User: A tyrosine sits on a helix of this target, a DUF2513 domain-containing protein from Pseudomonas, with leucines nearby and glutamates elsewhere in the site. I have a 65-residue minibinder for that surface.

The target sequence is: MKRNMELIRALLTTVEALPDLDATLRPDQLEGYAPEAVTYHMLLLQQAGYLEVTVTEYVGEGLDCIARRLTWDGQAYLATLREPDEQA

The starting binder is: NSRRIRMMMLNIAKKYGDSKSPQTIQLLIDLLEYDLENNDELDDEEKQEIRDEIEYLEKRLKELQ

Co-folded model of the target and the binder:
């Protein structure tokens, strides 16, 4: 899979930085990326076990995806994505 | 590289594909089209499975409108 690694890193970084347990990230809140692309990667990362996402279907609004927090595996995965950048 | 991971978006689309919400059906179509364009791990048979699901969802979308 040629995933958008910049989007993945930005998404996981933004969720990691959420200020408290009640804070969430919606797909339209990740600046610089189309909400459809963000939704795709949220679902991908949820299924991979890296991201906790609440998926709810609302009448009239459709399927809603909200990122809540990184899992323990997600934190480790993000660390692997950052290591070269942070050392530079 | 398991098939489960490669076909993850199709599995999600099938989970929600019985929705009565046109907005949900349209989102699923958009996600599957994104997968076809961006998931370079799919072989031709896997791509065809995704296209077949898109066709099914498009029919459902017409029925809901």
């Amino acid at each position: 899979m040629k995933r958008n690694m910049e989007l993945i890193r930005a998404l996981l970084t933004t969720v990691e930085a959420l200020p408290d347990l009640d804070a969430t990230l919606r797909p339209d809140q990740l600046e610089g990326y189309a909400p459809e692309a963000v939704t795709y990667h949220m679902l991908l990362l949820q299924q991979a076990g890296y991201l906790e996402v609440t998926v709810t279907e609302y009448v009239g609004e459709g399927l809603d995806c909200i990122a809540r927090r990184l899992t323990w595996d997600g934190q480790a995965y993000l660390a692997t994505l950052r290591e070269p950048d942070e050392q530079a | 590289n398991s098939r489960r991971i490669r076909m993850m978006m199709l599995n999600i689309a099938k989970k929600y594909g019985d929705s009565k919400s046109p907005q949900t059906i349209q989102l699923l179509i958009d996600l599957l089209e994104y997968d076809l364009e961006n998931n370079d791990e799919l072989d031709d048979e896997e791509k065809q499975e995704i296209r077949d699901e898109i066709e099914y969802l498009e029919k459902r979308l017409k029925e809901l409108q």

How do they meet?

Model: Every structure and outcome here is a computed prediction, not a laboratory measurement. The tyrosine is target Tyr40, and binder Met9, Leu31, Tyr34 and Asp35 lie against it. The binder's first helix also meets target Leu43, Leu44, Gln47, Val55 and Leu63. Its second helix runs from the target's strands, around Glu57 and Leu63, past Glu36 to the target's N-terminus.

User: The starting binder is the current lead, then. What happens in a round with Met9Val and Ile12Gly?

Model: The pair is predicted to be severely damaging. In the binder's first helix, Met9 rests on target Tyr40, and Ile12 on target Leu43 and Gln47. After the swaps, the binder has no reliable placement. Lost hydrophobic bulk and glycine's tendency to loosen helices are plausible causes, but the two swaps cannot be judged separately.

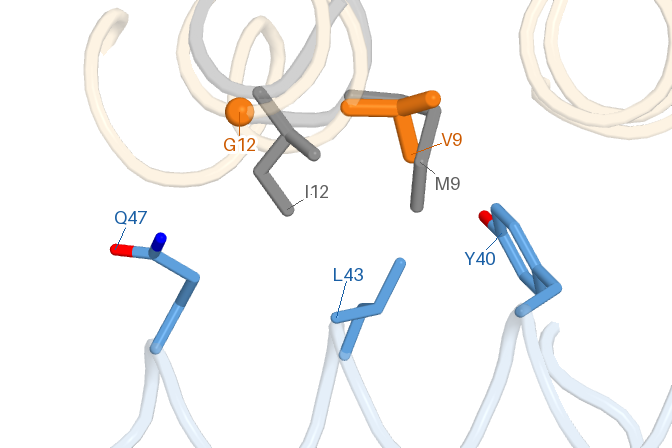
Met9Val and Ile12Gly are shown near target Tyr40, Leu43 and Gln47, with old side chains gray, new ones orange and target residues blue. Throughout, dashed lines are the polar contacts of just the one model drawn; only those that persist from model to model count as bonds in the text.

User: What about Asn39Lys, in the loop after the second helix?

Model: It is predicted to be very damaging. Binder Asn39 only grazes target Met1 and Tyr40, yet with lysine the complex cannot be modelled with confidence. Such faint contacts do not explain so large an effect.

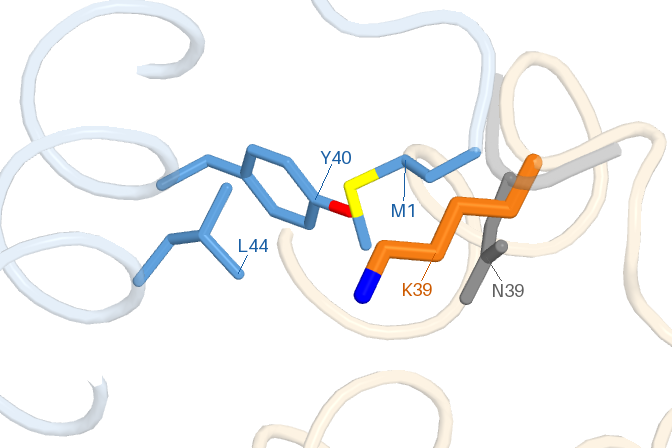
Asn39Lys is overlaid on the earlier pose, beside target Met1, Tyr40 and Leu44.

User: How does Asp35Ile fare?

Model: This swap is also predicted to be highly damaging. Asp35, in the binder's second helix, lies against target Tyr40 and hydrogen-bonds to it. Isoleucine's side chain cannot make that bond, which may be why the variant finds no convincing position.

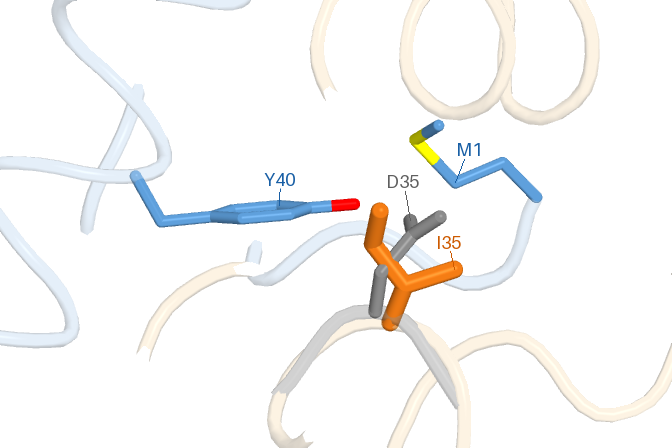
Asp35Ile is superimposed on the earlier pose, with target Met1 and Tyr40.

User: And next door, Tyr34Trp?

Model: Tryptophan is predicted to be severely damaging. Binder Tyr34 fits against target Ala37, Tyr40 and His41, whereas the variant has no dependable docking arrangement. The larger ring may not fit, or the hydroxyl may be missed. The starting binder remains the current lead.

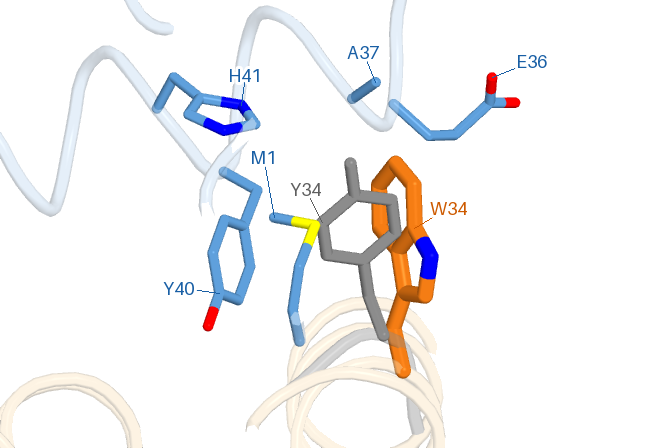
Tyr34Trp appears with target Met1, Glu36, Ala37, Tyr40 and His41.

User: What does Asp30Ala do?

Model: It is predicted to be advantageous, and the variant becomes the current lead. Asp30, in the binder's second helix, holds a negative charge close to target Glu36. Alanine rests against that glutamate instead, probably relieving repulsion while also suiting the helix. The gain comes despite the loss of a hydrogen bond from binder Asp40 to the backbone of target Met1.

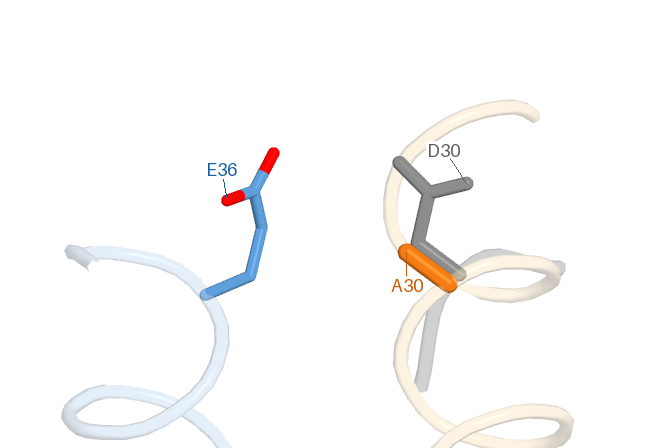
Asp30Ala is shown beside target Glu36.

User: With Ala30 in place, how about Gln23Thr?

Model: That is predicted to be damaging, though less so than the earlier losses, and glutamine stays. Gln23, early in the binder's second helix, touches target Glu61, while threonine touches both Glu61 and Gly62. The contacts alone do not explain the decline, although threonine's branching near the backbone may suit the helix less well.

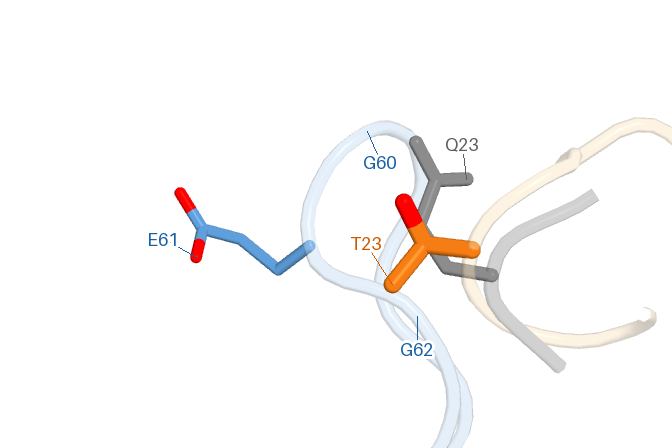
Gln23Thr is drawn with target Gly60, Glu61 and Gly62.

User: What comes of Asp35Ser?

Model: Serine is predicted to be strongly damaging. The current lead has binder Asp35 hydrogen-bonded and pressed against target Tyr40, but the variant's placement is uncertain. Since both a hydrophobic and a small polar replacement fare badly, aspartate's reach or charge probably matters.

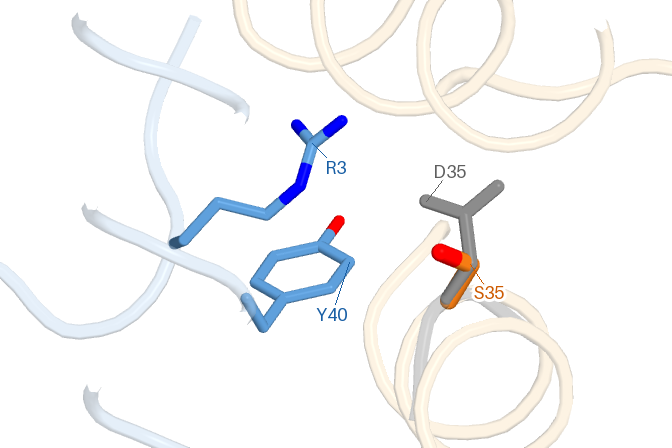
Asp35Ser is laid over the earlier pose, near target Arg3 and Tyr40.

User: Suppose a round combines Met9Phe and Gln23Arg.

Model: Together they are predicted to be advantageous, and both enter the current lead. Binder Phe9 covers target Tyr40 and Leu43 just as methionine does, but with a broader, stiffer side chain. Binder Arg23 turns a simple contact with target Glu61 into a salt bridge. Either could help, and this round cannot divide the credit.

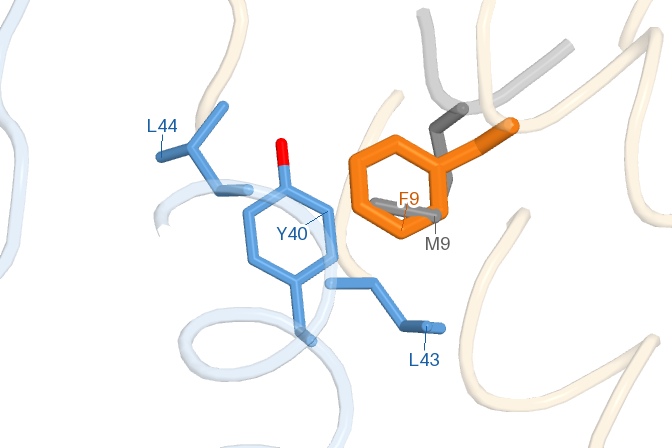
Met9Phe is shown with target Tyr40, Leu43 and Leu44.

User: What is the prediction for Tyr34Glu?

Model: It is predicted to be very damaging. The binder's ring no longer lies on target Ala37, Tyr40 and His41. Instead the binder shifts, and Glu34 forms a salt bridge with target Arg3, hydrogen-bonds to Tyr40 and touches Leu44. Binder Phe9 leaves target Tyr40 for Gln47, and binder Met8 loses target Leu43 and Leu44. The new polar contacts apparently do not repay the lost packing.

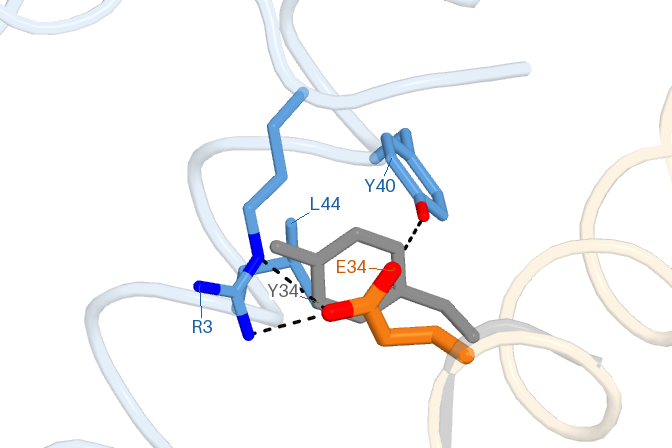
Tyr34Glu appears with target Arg3, Tyr40 and Leu44, with the old binder overlaid on the new pose.

User: How does Ile12Phe compare with the current lead?

Model: This swap is predicted to be advantageous and is carried forward. At this stage binder Ile12 touches only target Leu43. Phenylalanine keeps that contact and extends to Val55 and Leu63 on the target's strands. Its ring seems to fill a hydrophobic space between helix and strands that isoleucine cannot span.

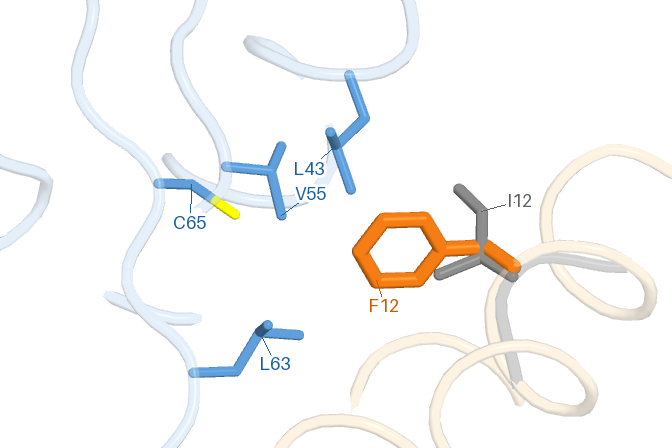
Ile12Phe is drawn among target Leu43, Val55, Leu63 and Cys65.

User: And Leu31Met?

Model: Conservative as it looks, it is predicted to be severely damaging. Leu31, in the binder's second helix, sits against target Thr39 and Tyr40, whereas methionine meets target Leu43 instead. That suggests the spot depends on leucine's branched shape as well as its hydrophobicity.

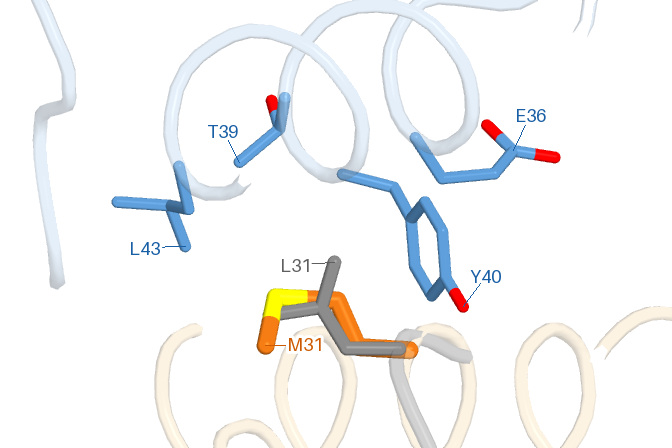
Leu31Met is shown with target Glu36, Thr39, Tyr40 and Leu43.

User: What about Tyr16Phe together with Asn39Gly?

Model: The combination is predicted to be highly damaging, so neither is kept. In the binder's first helix, Phe16 retains tyrosine's contacts with target Val55 and Leu63 and adds Glu57. In the loop, binder Asn39 brushes target Lys2 and Tyr40, while glycine makes no lasting contact. The binder also shifts, pulling its Met8 off target Leu43 and Leu44 and its Phe9 off target Tyr40. Given the Asn39Lys result, the asparagine may shape the loop, but either swap could be responsible here.

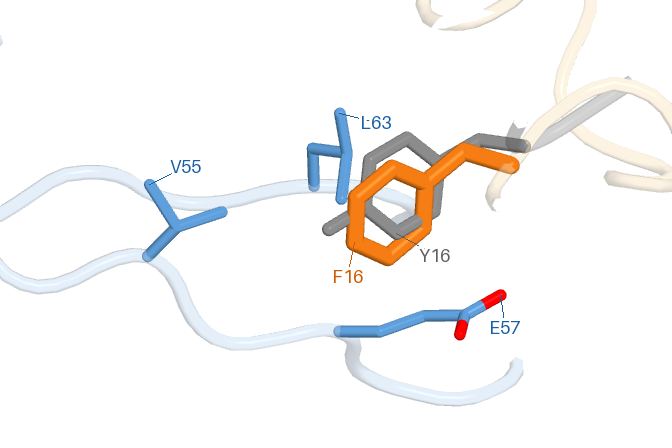
Tyr16Phe appears beside target Val55, Glu57 and Leu63.

User: What happens with Glu46Asp, in the third helix?

Model: It is predicted to be tolerated, with essentially no change. Neither side chain keeps any steady contact with the target, and the charge is the same. The current lead retains Glu46.

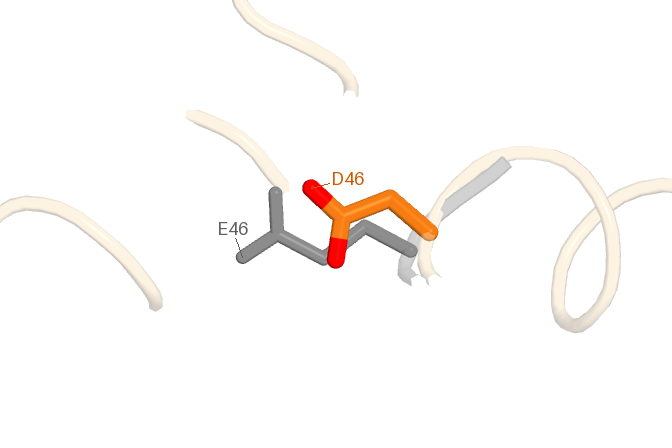
Glu46Asp is shown with no target residue near enough to draw.

User: And Asp40Leu, in the binder's loop?

Model: Leucine is predicted to be tolerated but neutral, so it is not adopted. Binder Asp40 only skims target Lys2, while leucine settles against it. Extra contact at this edge of the site seems to be worth little.

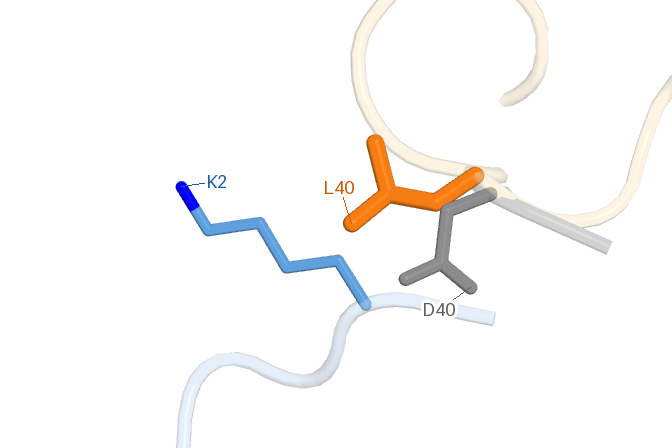
Asp40Leu is drawn next to target Lys2.

User: How does Phe9Lys turn out?

Model: It is predicted to be strongly damaging. Binder Phe9 now nestles against target Tyr40, Leu43 and Leu44. Lysine instead has a backbone hydrogen bond to target Gln47, in a shifted complex. Binder Leu10 takes over target Tyr40 and Leu43, binder Met8 loses the target leucines, and binder Thr24 loses its hydrogen bond to the backbone of target Leu63. The cost of burying a charge in a hydrophobic patch is a likely cause.

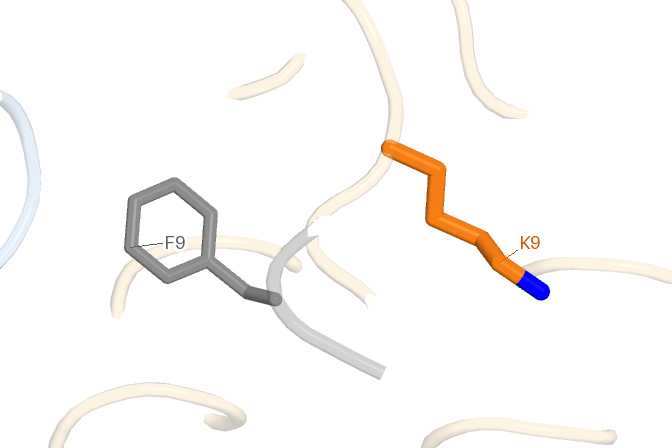
Phe9Lys is shown with the old binder overlaid on the new pose and no target residue close enough to draw.

User: What about Phe9Ile?

Model: Isoleucine is predicted to be tolerated, about level with the current lead, which keeps Phe9. It holds target Tyr40 and Leu43, though not Leu44. Elsewhere, the changes include a hydrogen bond gained between binder Thr24 and target Glu57, and a contact lost between binder Leu27 and target Thr39. Binder position 9 therefore appears to need hydrophobic bulk, but not necessarily a ring.

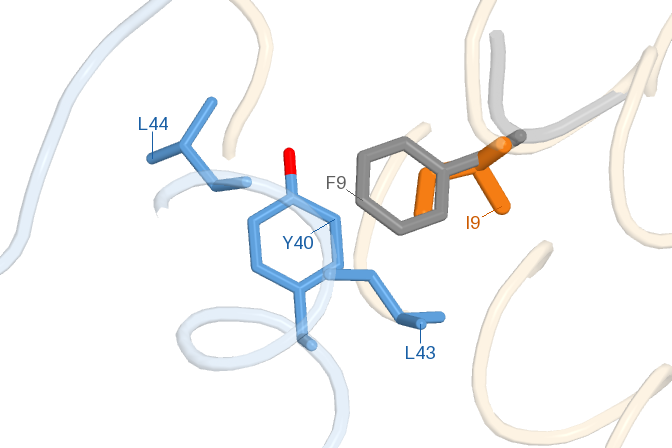
Phe9Ile appears with target Tyr40, Leu43 and Leu44.

User: Which design is best overall?

Model: The one carrying Met9Phe, Ile12Phe, Gln23Arg and Asp30Ala. Together these swaps are predicted to be highly advantageous over the start, and the interface is modelled with confidence.

Its sequence is: NSRRIRMMFLNFAKKYGDSKSPRTIQLLIALLEYDLENNDELDDEEKQEIRDEIEYLEKRLKELQ

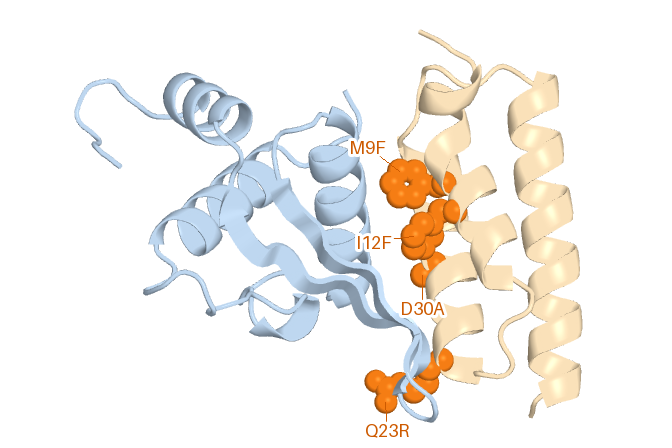
The whole final complex is shown with the target pale blue, the binder pale orange and the side chains that differ from the start as orange spheres.

User: So what does this target want from a binder?

Model: The predictions favor a closely fitted surround for target Tyr40, made of binder Leu31, Tyr34 and a hydrogen-bonding Asp35. Every replacement tried at those positions is predicted to be very damaging. They also favor hydrophobic cover around target Leu43, with phenylalanine or isoleucine at binder position 9, and phenylalanine at 12 reaching to target Val55 and Leu63.

Binder Met8, Tyr16 and Leu27 add packing, while binder Ser19 and Thr24 hydrogen-bond to target Glu57 and the Leu63 backbone, respectively. No round isolates their contributions.

Near the target's glutamates, the predictions favor a small, neutral alanine at binder position 30. Arginine at 23 is reasonable but less certain, since it arrives with another swap and its salt bridge is not among the final design's main contacts.

They argue against an acid facing target Glu36, a charge at binder position 9 or 34, threonine at 23, and shrinking 9 and 12 together. They also favor keeping binder Asn39, however lightly it touches the target.